# Side-chain changes in a minibinder against inorganic triphosphatase

The target was inorganic triphosphatase from Bacillota.

Target sequence: MEIEKKFLTKEIPFSLDGFICKQIQQAYVSYQPTIRIRKSDEQYYLTVKGKGHMAREEFELLISQKEYDGLHAKIEGNEVRKKRYLIPLESGYTAELDLYEGELEGLLTTEVEFPTLAAAEAFIAPQWFGEDVSKDKRYKNTSLSLYGKPKELGAK

Starting minibinder sequence: GLDFSNSPPDLAQEVRDLAEERMREYEAAGPGAEDPPVTVRERLLEYDEDYLDPEDAEEPLRRRNQ

A model of the two together, with the target as the first chain:
């Protein structure tokens, strides 16, 4: 069982130079059942998720560019593009800082993976993390893909 | 496991075919392959980035005391 927490990013008080950076493009071929494709630099992935009551299986395949292109022709919703920086934290966890691009430009999120729910609940976020949006449907990848940036700050 | 009952038949078959092909390639490459072609994980729905609740107006996972 793996737990992912997602935060809005309040600020970036350091240089990003020197951290591993990945260019990510992803889109959904189907939302239910969940079938997602992702290009991370020059690697291509297919993710399929099962059905579950409180938890569900996630099945991830490394696929070829040709297979990715074939599935990409069948996407629904919009493609999500972002740069992901891998930032080691003093806690020993790795923060995934996402700088979104295109229609989502200006959105910044930071994700952290934990081995257990207890570890996730005990986590003390660094001060540059903002609001915990892990359970906020507006900031899930599916919602970003379908609806774009959430309208939460009185955006007009 | 995986349930494609709500998918178009050609899509479900295409995804199954890809999964089977990757497993065959993994087996053929042997144990020294740089990256495994398949990873299986389990995630809680509340923390699942890919979850889209089709029944937002209905809450089938919640108990009702009405």
């Amino acid at each position: 069982m793996e737990i992912e927490k997602k935060f809005l990013t309040k600020e970036i008080p350091f240089s990003l130079d020197g951290f591993i950076c990945k260019q990510i493009q992803q889109a959904y071929v189907s939302y239910q059942p969940t079938i997602r494709i992702r290009k991370s630099d020059e690697q291509y992935y297919l993710t399929v998720k099962g059905k579950g009551h409180m938890a569900r299986e996630e099945f991830e395949l490394l696929i070829s560019q040709k297979e990715y292109d074939g599935l990409h022709a069948k996407i629904e919703g919009n493609e999500v593009r972002k740069k992901r920086y891998l930032i080691p934290l003093e806690s020993g966890y790795t923060a995934e800082l996402d700088l979104y691009e295109g229609e989502l430009e200006g959105l910044l999120t930071t994700e952290v993976e934990f081995p257990t729910l207890a570890a996730a609940e005990a986590f003390i976020a660094p001060q540059w993390f903002g609001e915990d949006v892990s359970k906020d449907k507006r900031y899930k990848n599916t919602s970003l893909s379908l609806y774009g940036k959430p309208k939460e700050l009185g955006a007009k | 496991g995986l349930d494609f009952s709500n998918s178009p038949p050609d899509l479900a078959q295409e995804v199954r075919d890809l999964a089977e092909e990757r497993m065959r390639e993994y087996e053929a490459a042997g144990p020294g392959a740089e990256d495994p072609p398949v990873t299986v994980r389990e995630r809680l729905l509340e923390y699942d980035e890919d979850y889209l609740d089709p029944e937002d107006a209905e809450e089938p996972l919640r108990r009702r005391n009405q």

All structures, and every gain, loss or neutral effect described here, were estimated by computation rather than measured.

## 1. E49K

The first variant reversed the charge of binder loop residue Glu49, whose partners were unknown because the starting design could not be placed reliably on the target. The change was computed to be neutral. Placement remained uncertain with lysine, and the starting design stayed the incumbent.

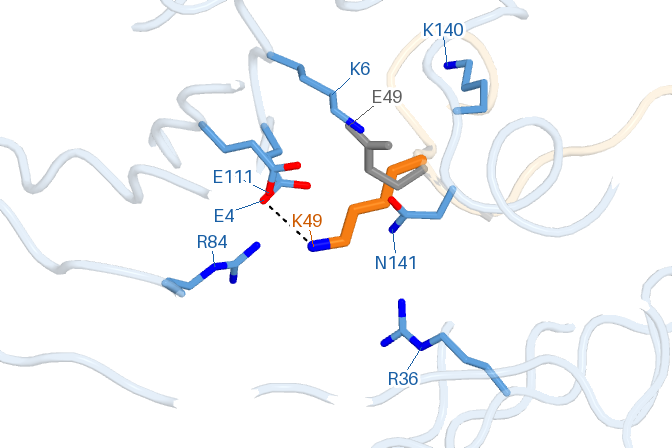
E49K, with the old side chain in gray, the new in orange, and target residues including Glu4, Lys6 and Asn141 in blue. Here and below, any dashes link polar atoms that lie close in one sampled model; the discussion ignores those that don't recur across predictions.

## 2. L11K

Leu11, in the binder's first helix and likewise without assignable contacts, became lysine. The computed effect was neutral. Lys11 lay against the target's Val29 and Lys74, hydrogen-bonded to their backbones and formed a salt bridge with Glu76, but these contacts brought no overall advantage.

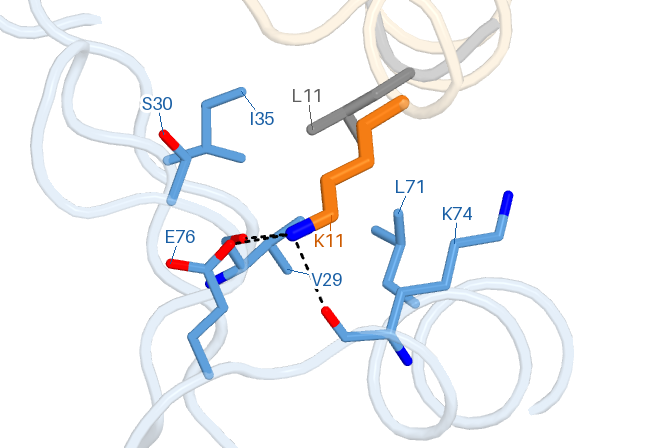
L11K beside target residues Val29, Lys74 and Glu76.

## 3. E49D

The binder's Glu49, its partners still undefined, was shortened to aspartate. This too was computed to be neutral. Asp49 paired with the target's Lys6 and hydrogen-bonded to Asn141, though repulsion from the target's nearby Glu4 and Glu111 may have offset any benefit.

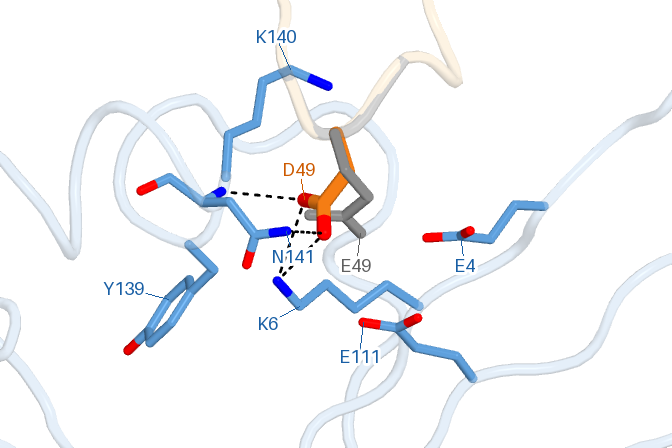
E49D among target residues Glu4, Lys6, Glu111 and Asn141.

## 4. A19M

Methionine replaced Ala19, another residue of the binder's first helix with no dependable contacts. The variant was computed to be strongly favorable and became the incumbent. Met19 rested on Val48, Phe59 and Leu61 of the target's strands. Its long, flexible side chain probably anchored the helix to a hydrophobic patch beyond the reach of alanine.

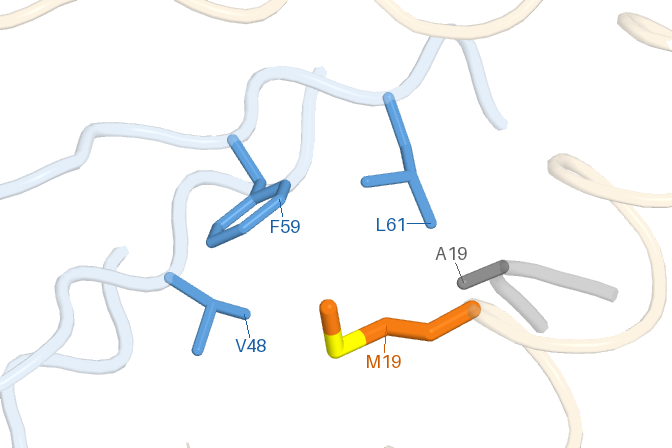
A19M with target residues Val48, Phe59 and Leu61.

## 5. L18I + V40I

Isoleucine replaced both the binder's helical Leu18, which touched target Leu46 and Glu67, and its strand residue Val40, which touched target Phe59. Computed to be favorable, the pair was carried forward. Ile18 additionally reached target Leu71 and Ile40 stayed on Phe59, while binder Val38 lost contact with target Leu61. A better hydrophobic fit was plausible, but neither change was tested alone.

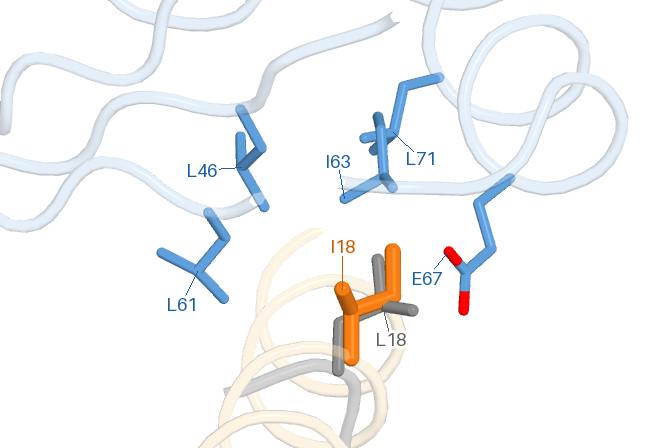
L18I near target residues Leu46, Glu67 and Leu71.

## 6. Y47Q + E49S

This variant altered the loop following the binder's strand. Tyr47 had lain against the target's Ile3, Leu117, Ser134 and Lys135, and Glu49 had formed a salt bridge with target Lys6. The combination was computed to be unfavorable. Gln47 only grazed the target, while Ser49 hydrogen-bonded to Lys6 and kept its bonds to target Asn141. Losing the aromatic packing, the charge pair or both could have explained the decline.

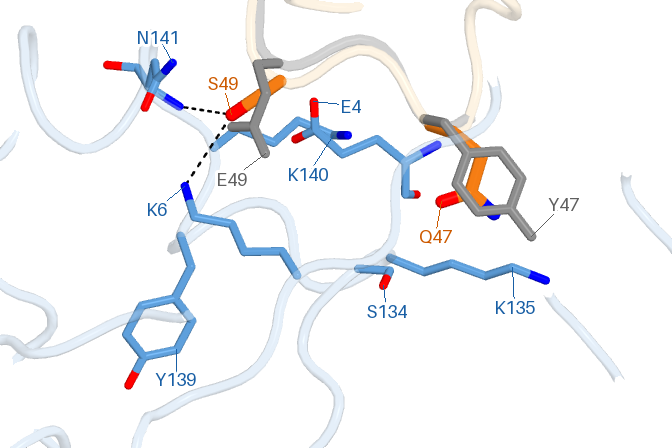
Y47Q + E49S with target residues including Lys6, Ser134, Lys135 and Asn141.

## 7. E46R + D48N

Two acids in the same binder loop were replaced: Glu46, which paired with target Lys135, and Asp48, which paired with target Lys49 and Arg56. The computed outcome was strongly unfavorable. Arg46 merely brushed target Met54, Asn48 bonded to the backbone of target Glu4, and binder Glu49 lost its hydrogen bonds to target Asn141. Removing negative charge beside this basic surface probably dislodged the loop, although the share of each change was unresolved.

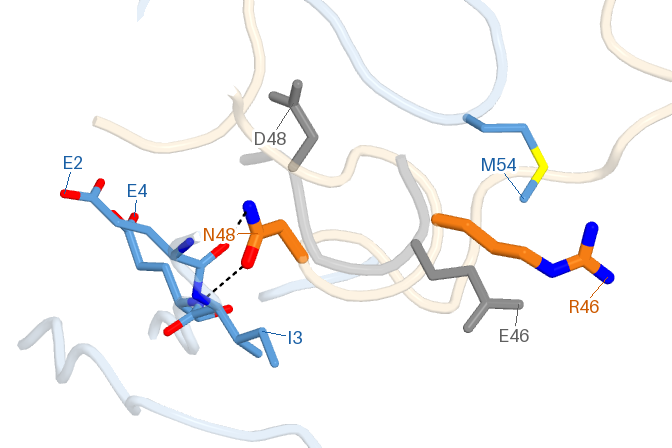
E46R + D48N near target Glu4 and Met54, with the old binder laid onto the new pose.

## 8. E46A + R64Y

Here the binder's Glu46, the partner of target Lys135, became alanine, and its Arg64, a loop residue with no lasting contact, became tyrosine. Together they were computed to be neutral. Ala46 retained the backbone hydrogen bond to target Lys140, and Tyr64 found no stable partner. The salt bridge therefore seemed dispensable, although a new contact between binder Pro60 and target Tyr147 may have compensated.

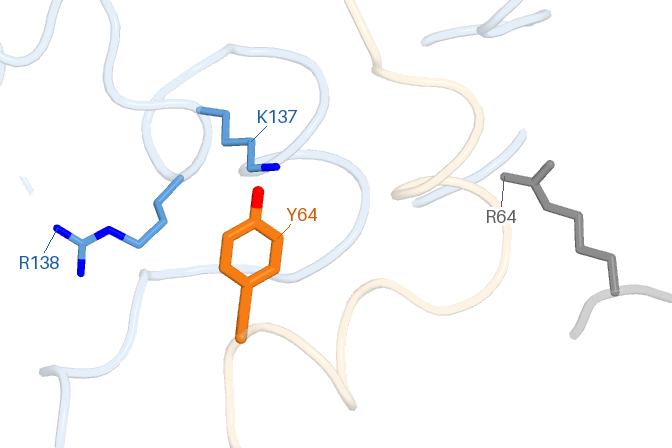
R64Y near target Lys137 and Arg138, with the old binder superposed on the new pose.

## 9. S7L

Ser7, in the loop before the binder's first helix, only skimmed the target's Ser30 and Pro33. Its replacement by leucine was computed to be favorable, giving a new incumbent. Leu7 settled against Pro33, where its larger nonpolar side chain presumably covered the proline ring better than serine could.

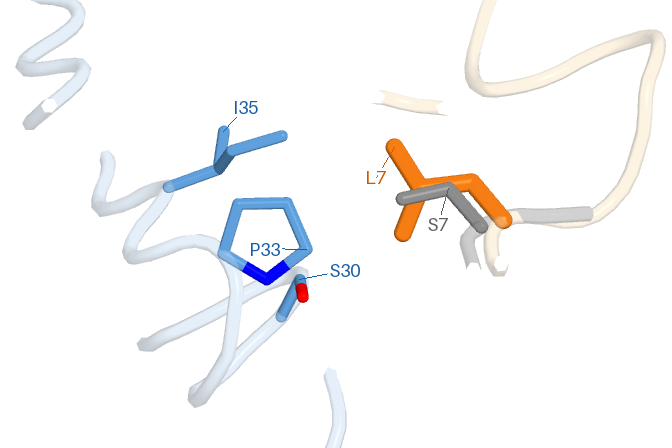
S7L beside target residues Ser30, Pro33 and Ile35.

## 10. Y47E

Glutamate replaced the binder's Tyr47, which in this incumbent contacted the target's Ile3, Lys5, Leu117, Ser134 and Lys135. The change was computed to be unfavorable. Glu47 made only glancing contacts, and the binder's Glu42 and Arg43 lost their packing on target Met1 and Glu58, respectively. A small charged group was apparently a poor substitute for a broad ring on this partly hydrophobic surface.

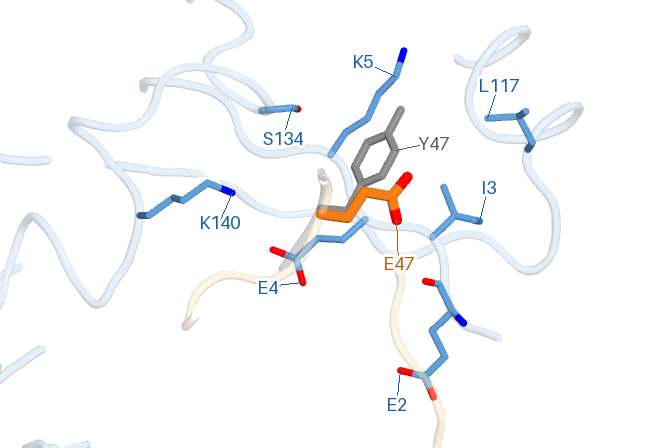
Y47E among target residues Ile3, Lys5, Leu117 and Ser134.

## 11. L44V + D48E

The binder's strand residue Leu44, lying on target Met1 and Ile3, was shortened, while its Asp48, paired with target Lys49 and Arg56, was lengthened. The variant was computed to be unfavorable. Both residues kept their partners, but Glu48 came close to target Glu58, and binder Leu52 lost a backbone hydrogen bond to target Gln32. Charge repulsion, poorer filling by valine or both may have been responsible.

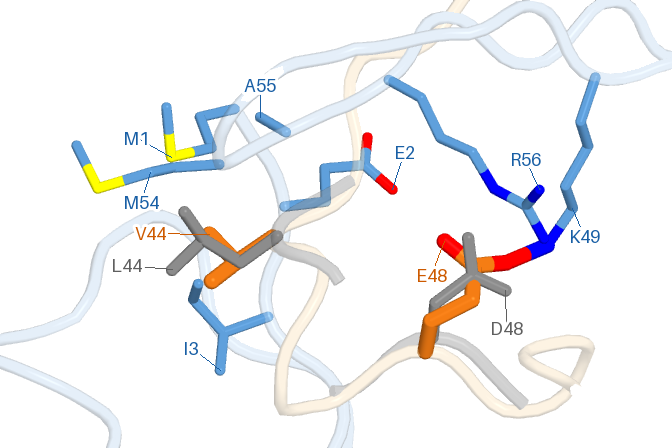
L44V + D48E with target residues Met1, Ile3, Lys49 and Arg56.

## 12. R43V + E49R

Valine replaced the binder's strand residue Arg43, which formed salt bridges with target Glu58 and Glu113 and a backbone bond with Arg56. Arginine replaced its Glu49, the partner of target Lys6 and Asn141. This pair was computed to be strongly unfavorable. The binder shifted, leaving Val43 on target Phe59 and Arg49 disengaged, while its Phe4 and Met19 both left target Val48. Lost charge complementarity at either position could have upset the arrangement.

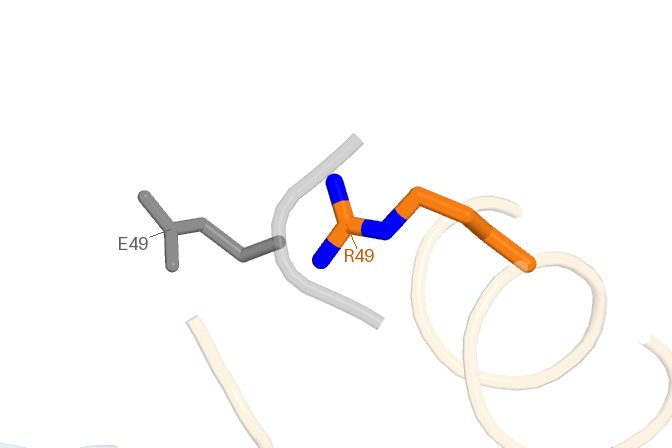
E49R, with the old binder laid onto the new pose and no target residue near enough to draw.

## 13. G1L + E21I

Nonpolar side chains were introduced at the binder's terminal Gly1, which lightly touched target Gly50 and Lys51, and at its helical Glu21, which sat near the like-charged target Glu67. The computed result was neutral. Leu1 remained peripheral and Ile21 had no persistent partner. Relieving the repulsion seemed to matter little, even with new packing elsewhere on target His53 and Ile63.

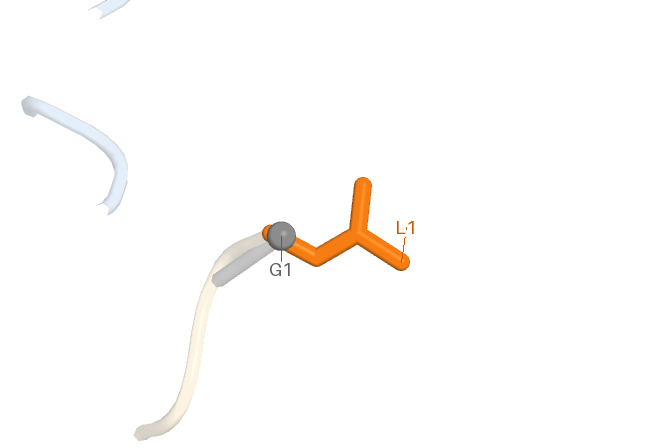
G1L, with no target residue within drawing distance.

## 14. I18W + L45S

The binder's Ile18, against target Leu46, Glu67 and Leu71, became tryptophan, and its loop residue Leu45, against target Met54 and Arg56, became serine. The changes were computed to be strongly unfavorable. Trp18 kept the same neighbors, but binder Glu14 lost its contact with Leu71. Ser45 hydrogen-bonded to the target backbone at His53 and Met54 but no longer touched Arg56. Crowding by the indole and reduced nonpolar cover in the loop were both possible causes.

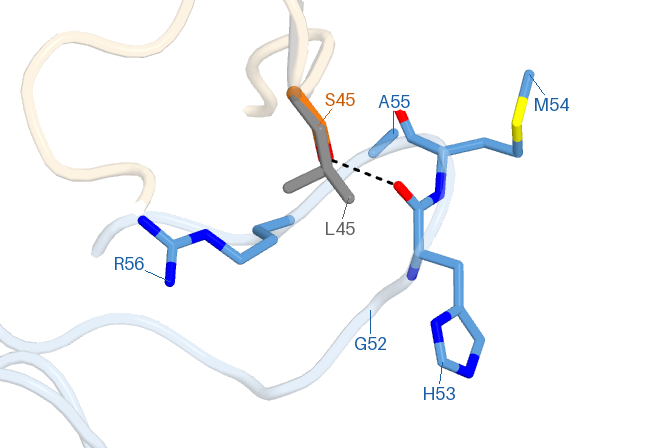
L45S beside target residues His53, Met54 and Arg56.

## 15. L11I + R64Q

Isoleucine replaced the binder's Leu11, which rested on target Val29 and Lys74, and glutamine replaced its Arg64, which scarcely reached target Tyr147. The variant was computed to be neutral. Ile11 preserved the packing and Gln64 made no lasting contact, suggesting that either aliphatic isomer suited the first site and that the second contributed little.

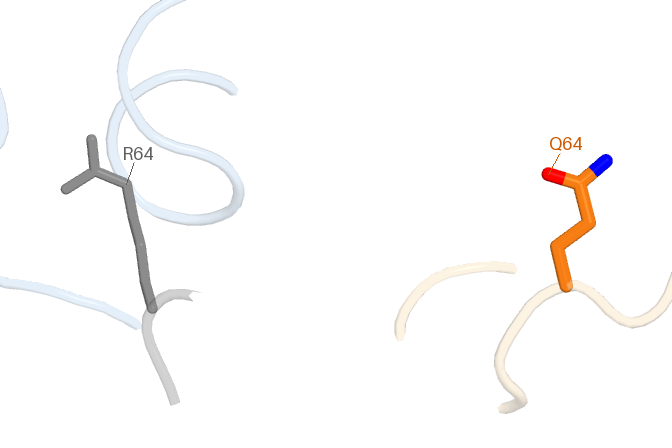
R64Q, with the old binder superposed on the new pose and no target residue close enough to show.

## 16. D56A

Asp56, in the binder's second helix, formed a salt bridge with target Lys137 and a backbone hydrogen bond to target Tyr147. Trimming it to alanine was computed to be neutral. Those interactions disappeared, while binder Arg64 came to rest on Tyr147. Either they had been worth little or the new contact made up for them.

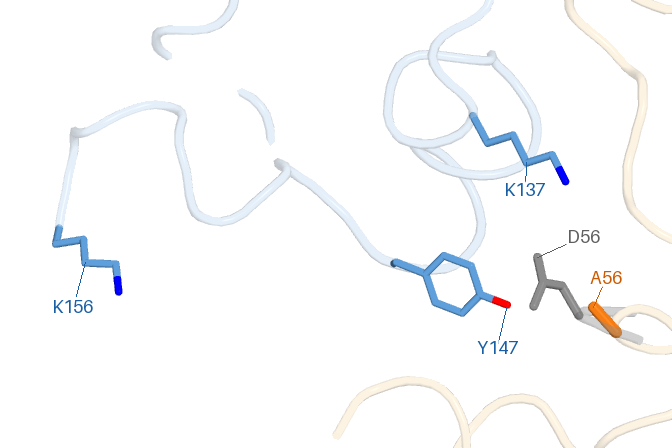
D56A with target residues Lys137, Tyr147 and Lys156.

## 17. Y47E + E49T

The binder's Tyr47, seated by target Ile3 and Leu117, again became glutamate, now with threonine replacing Glu49, the partner of target Lys6. The computed effect was unfavorable. Glu47 formed a salt bridge with target Lys5 but lost Ile3, Leu117 and Ser134, while Thr49 hydrogen-bonded to target Lys6 and Asn141. Since Y47E alone had also been unfavorable, loss of the ring probably sufficed to explain this.

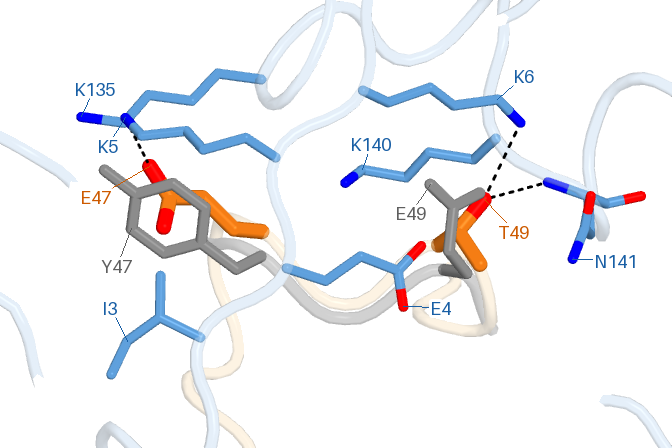
Y47E + E49T among target residues Ile3, Lys5, Lys6 and Asn141.

## 18. E42R

The binder's strand residue Glu42, which lay against target Met1 and Ala55, became arginine. The charge reversal was computed to be neutral. Arg42 retained the packing, suggesting that this site used the side chain's aliphatic stem more than its charge. Binder Arg43 moved near the like-charged target Lys49 without evident net cost.

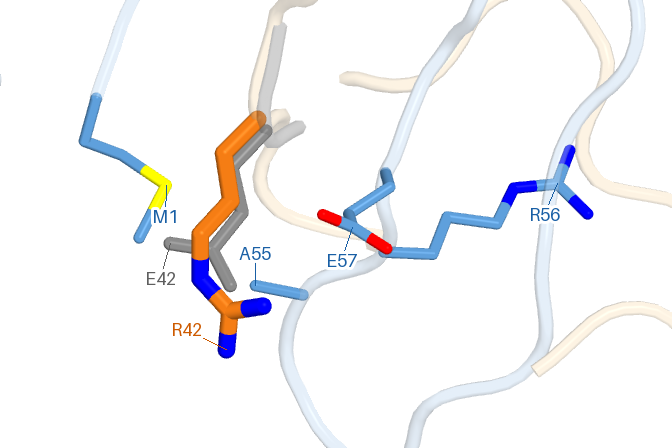
E42R beside target residues Met1 and Ala55.

## The final design and what the predictions favor

The best design overall was variant 9, carrying S7L + L18I + A19M + V40I, which was computed to be strongly favorable relative to the start.

Final sequence: GLDFSNLPPDLAQEVRDIMEERMREYEAAGPGAEDPPVTIRERLLEYDEDYLDPEDAEEPLRRRNQ

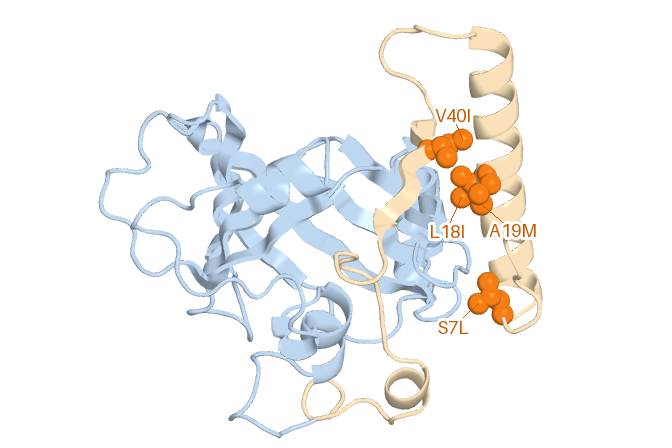
The final complex, with the target in pale blue, the binder in pale orange and the side chains that differ from the start as orange spheres.

The predictions favored nonpolar side chains on and before the binder's first helix. Met19, against target Val48, Phe59 and Leu61, gave the largest gain, and Leu7 added to it on target Pro33. Ile18 and the strand residue Ile40 helped as a pair.

The binder's strand paired with the target backbone and led into a loop that mixed packing with charge. Tyr47 had the clearest support there, pointing to a need for a broad aromatic side chain. Evidence from paired changes also favored keeping Arg43 opposite target Glu58 and Glu113, leucines at 44 and 45, a short acid at 48 facing target Lys49 and Arg56, and, less certainly, Glu49 by target Lys6.

Binder positions 1, 11, 21, 42, 56 and 64 tolerated the changes tried, as did position 46 with alanine. The predictions argued against smaller polar residues at 47 and against combinations that made the acidic loop more positive, paired a shorter residue 44 with a longer residue 48, or joined tryptophan at 18 with serine at 45.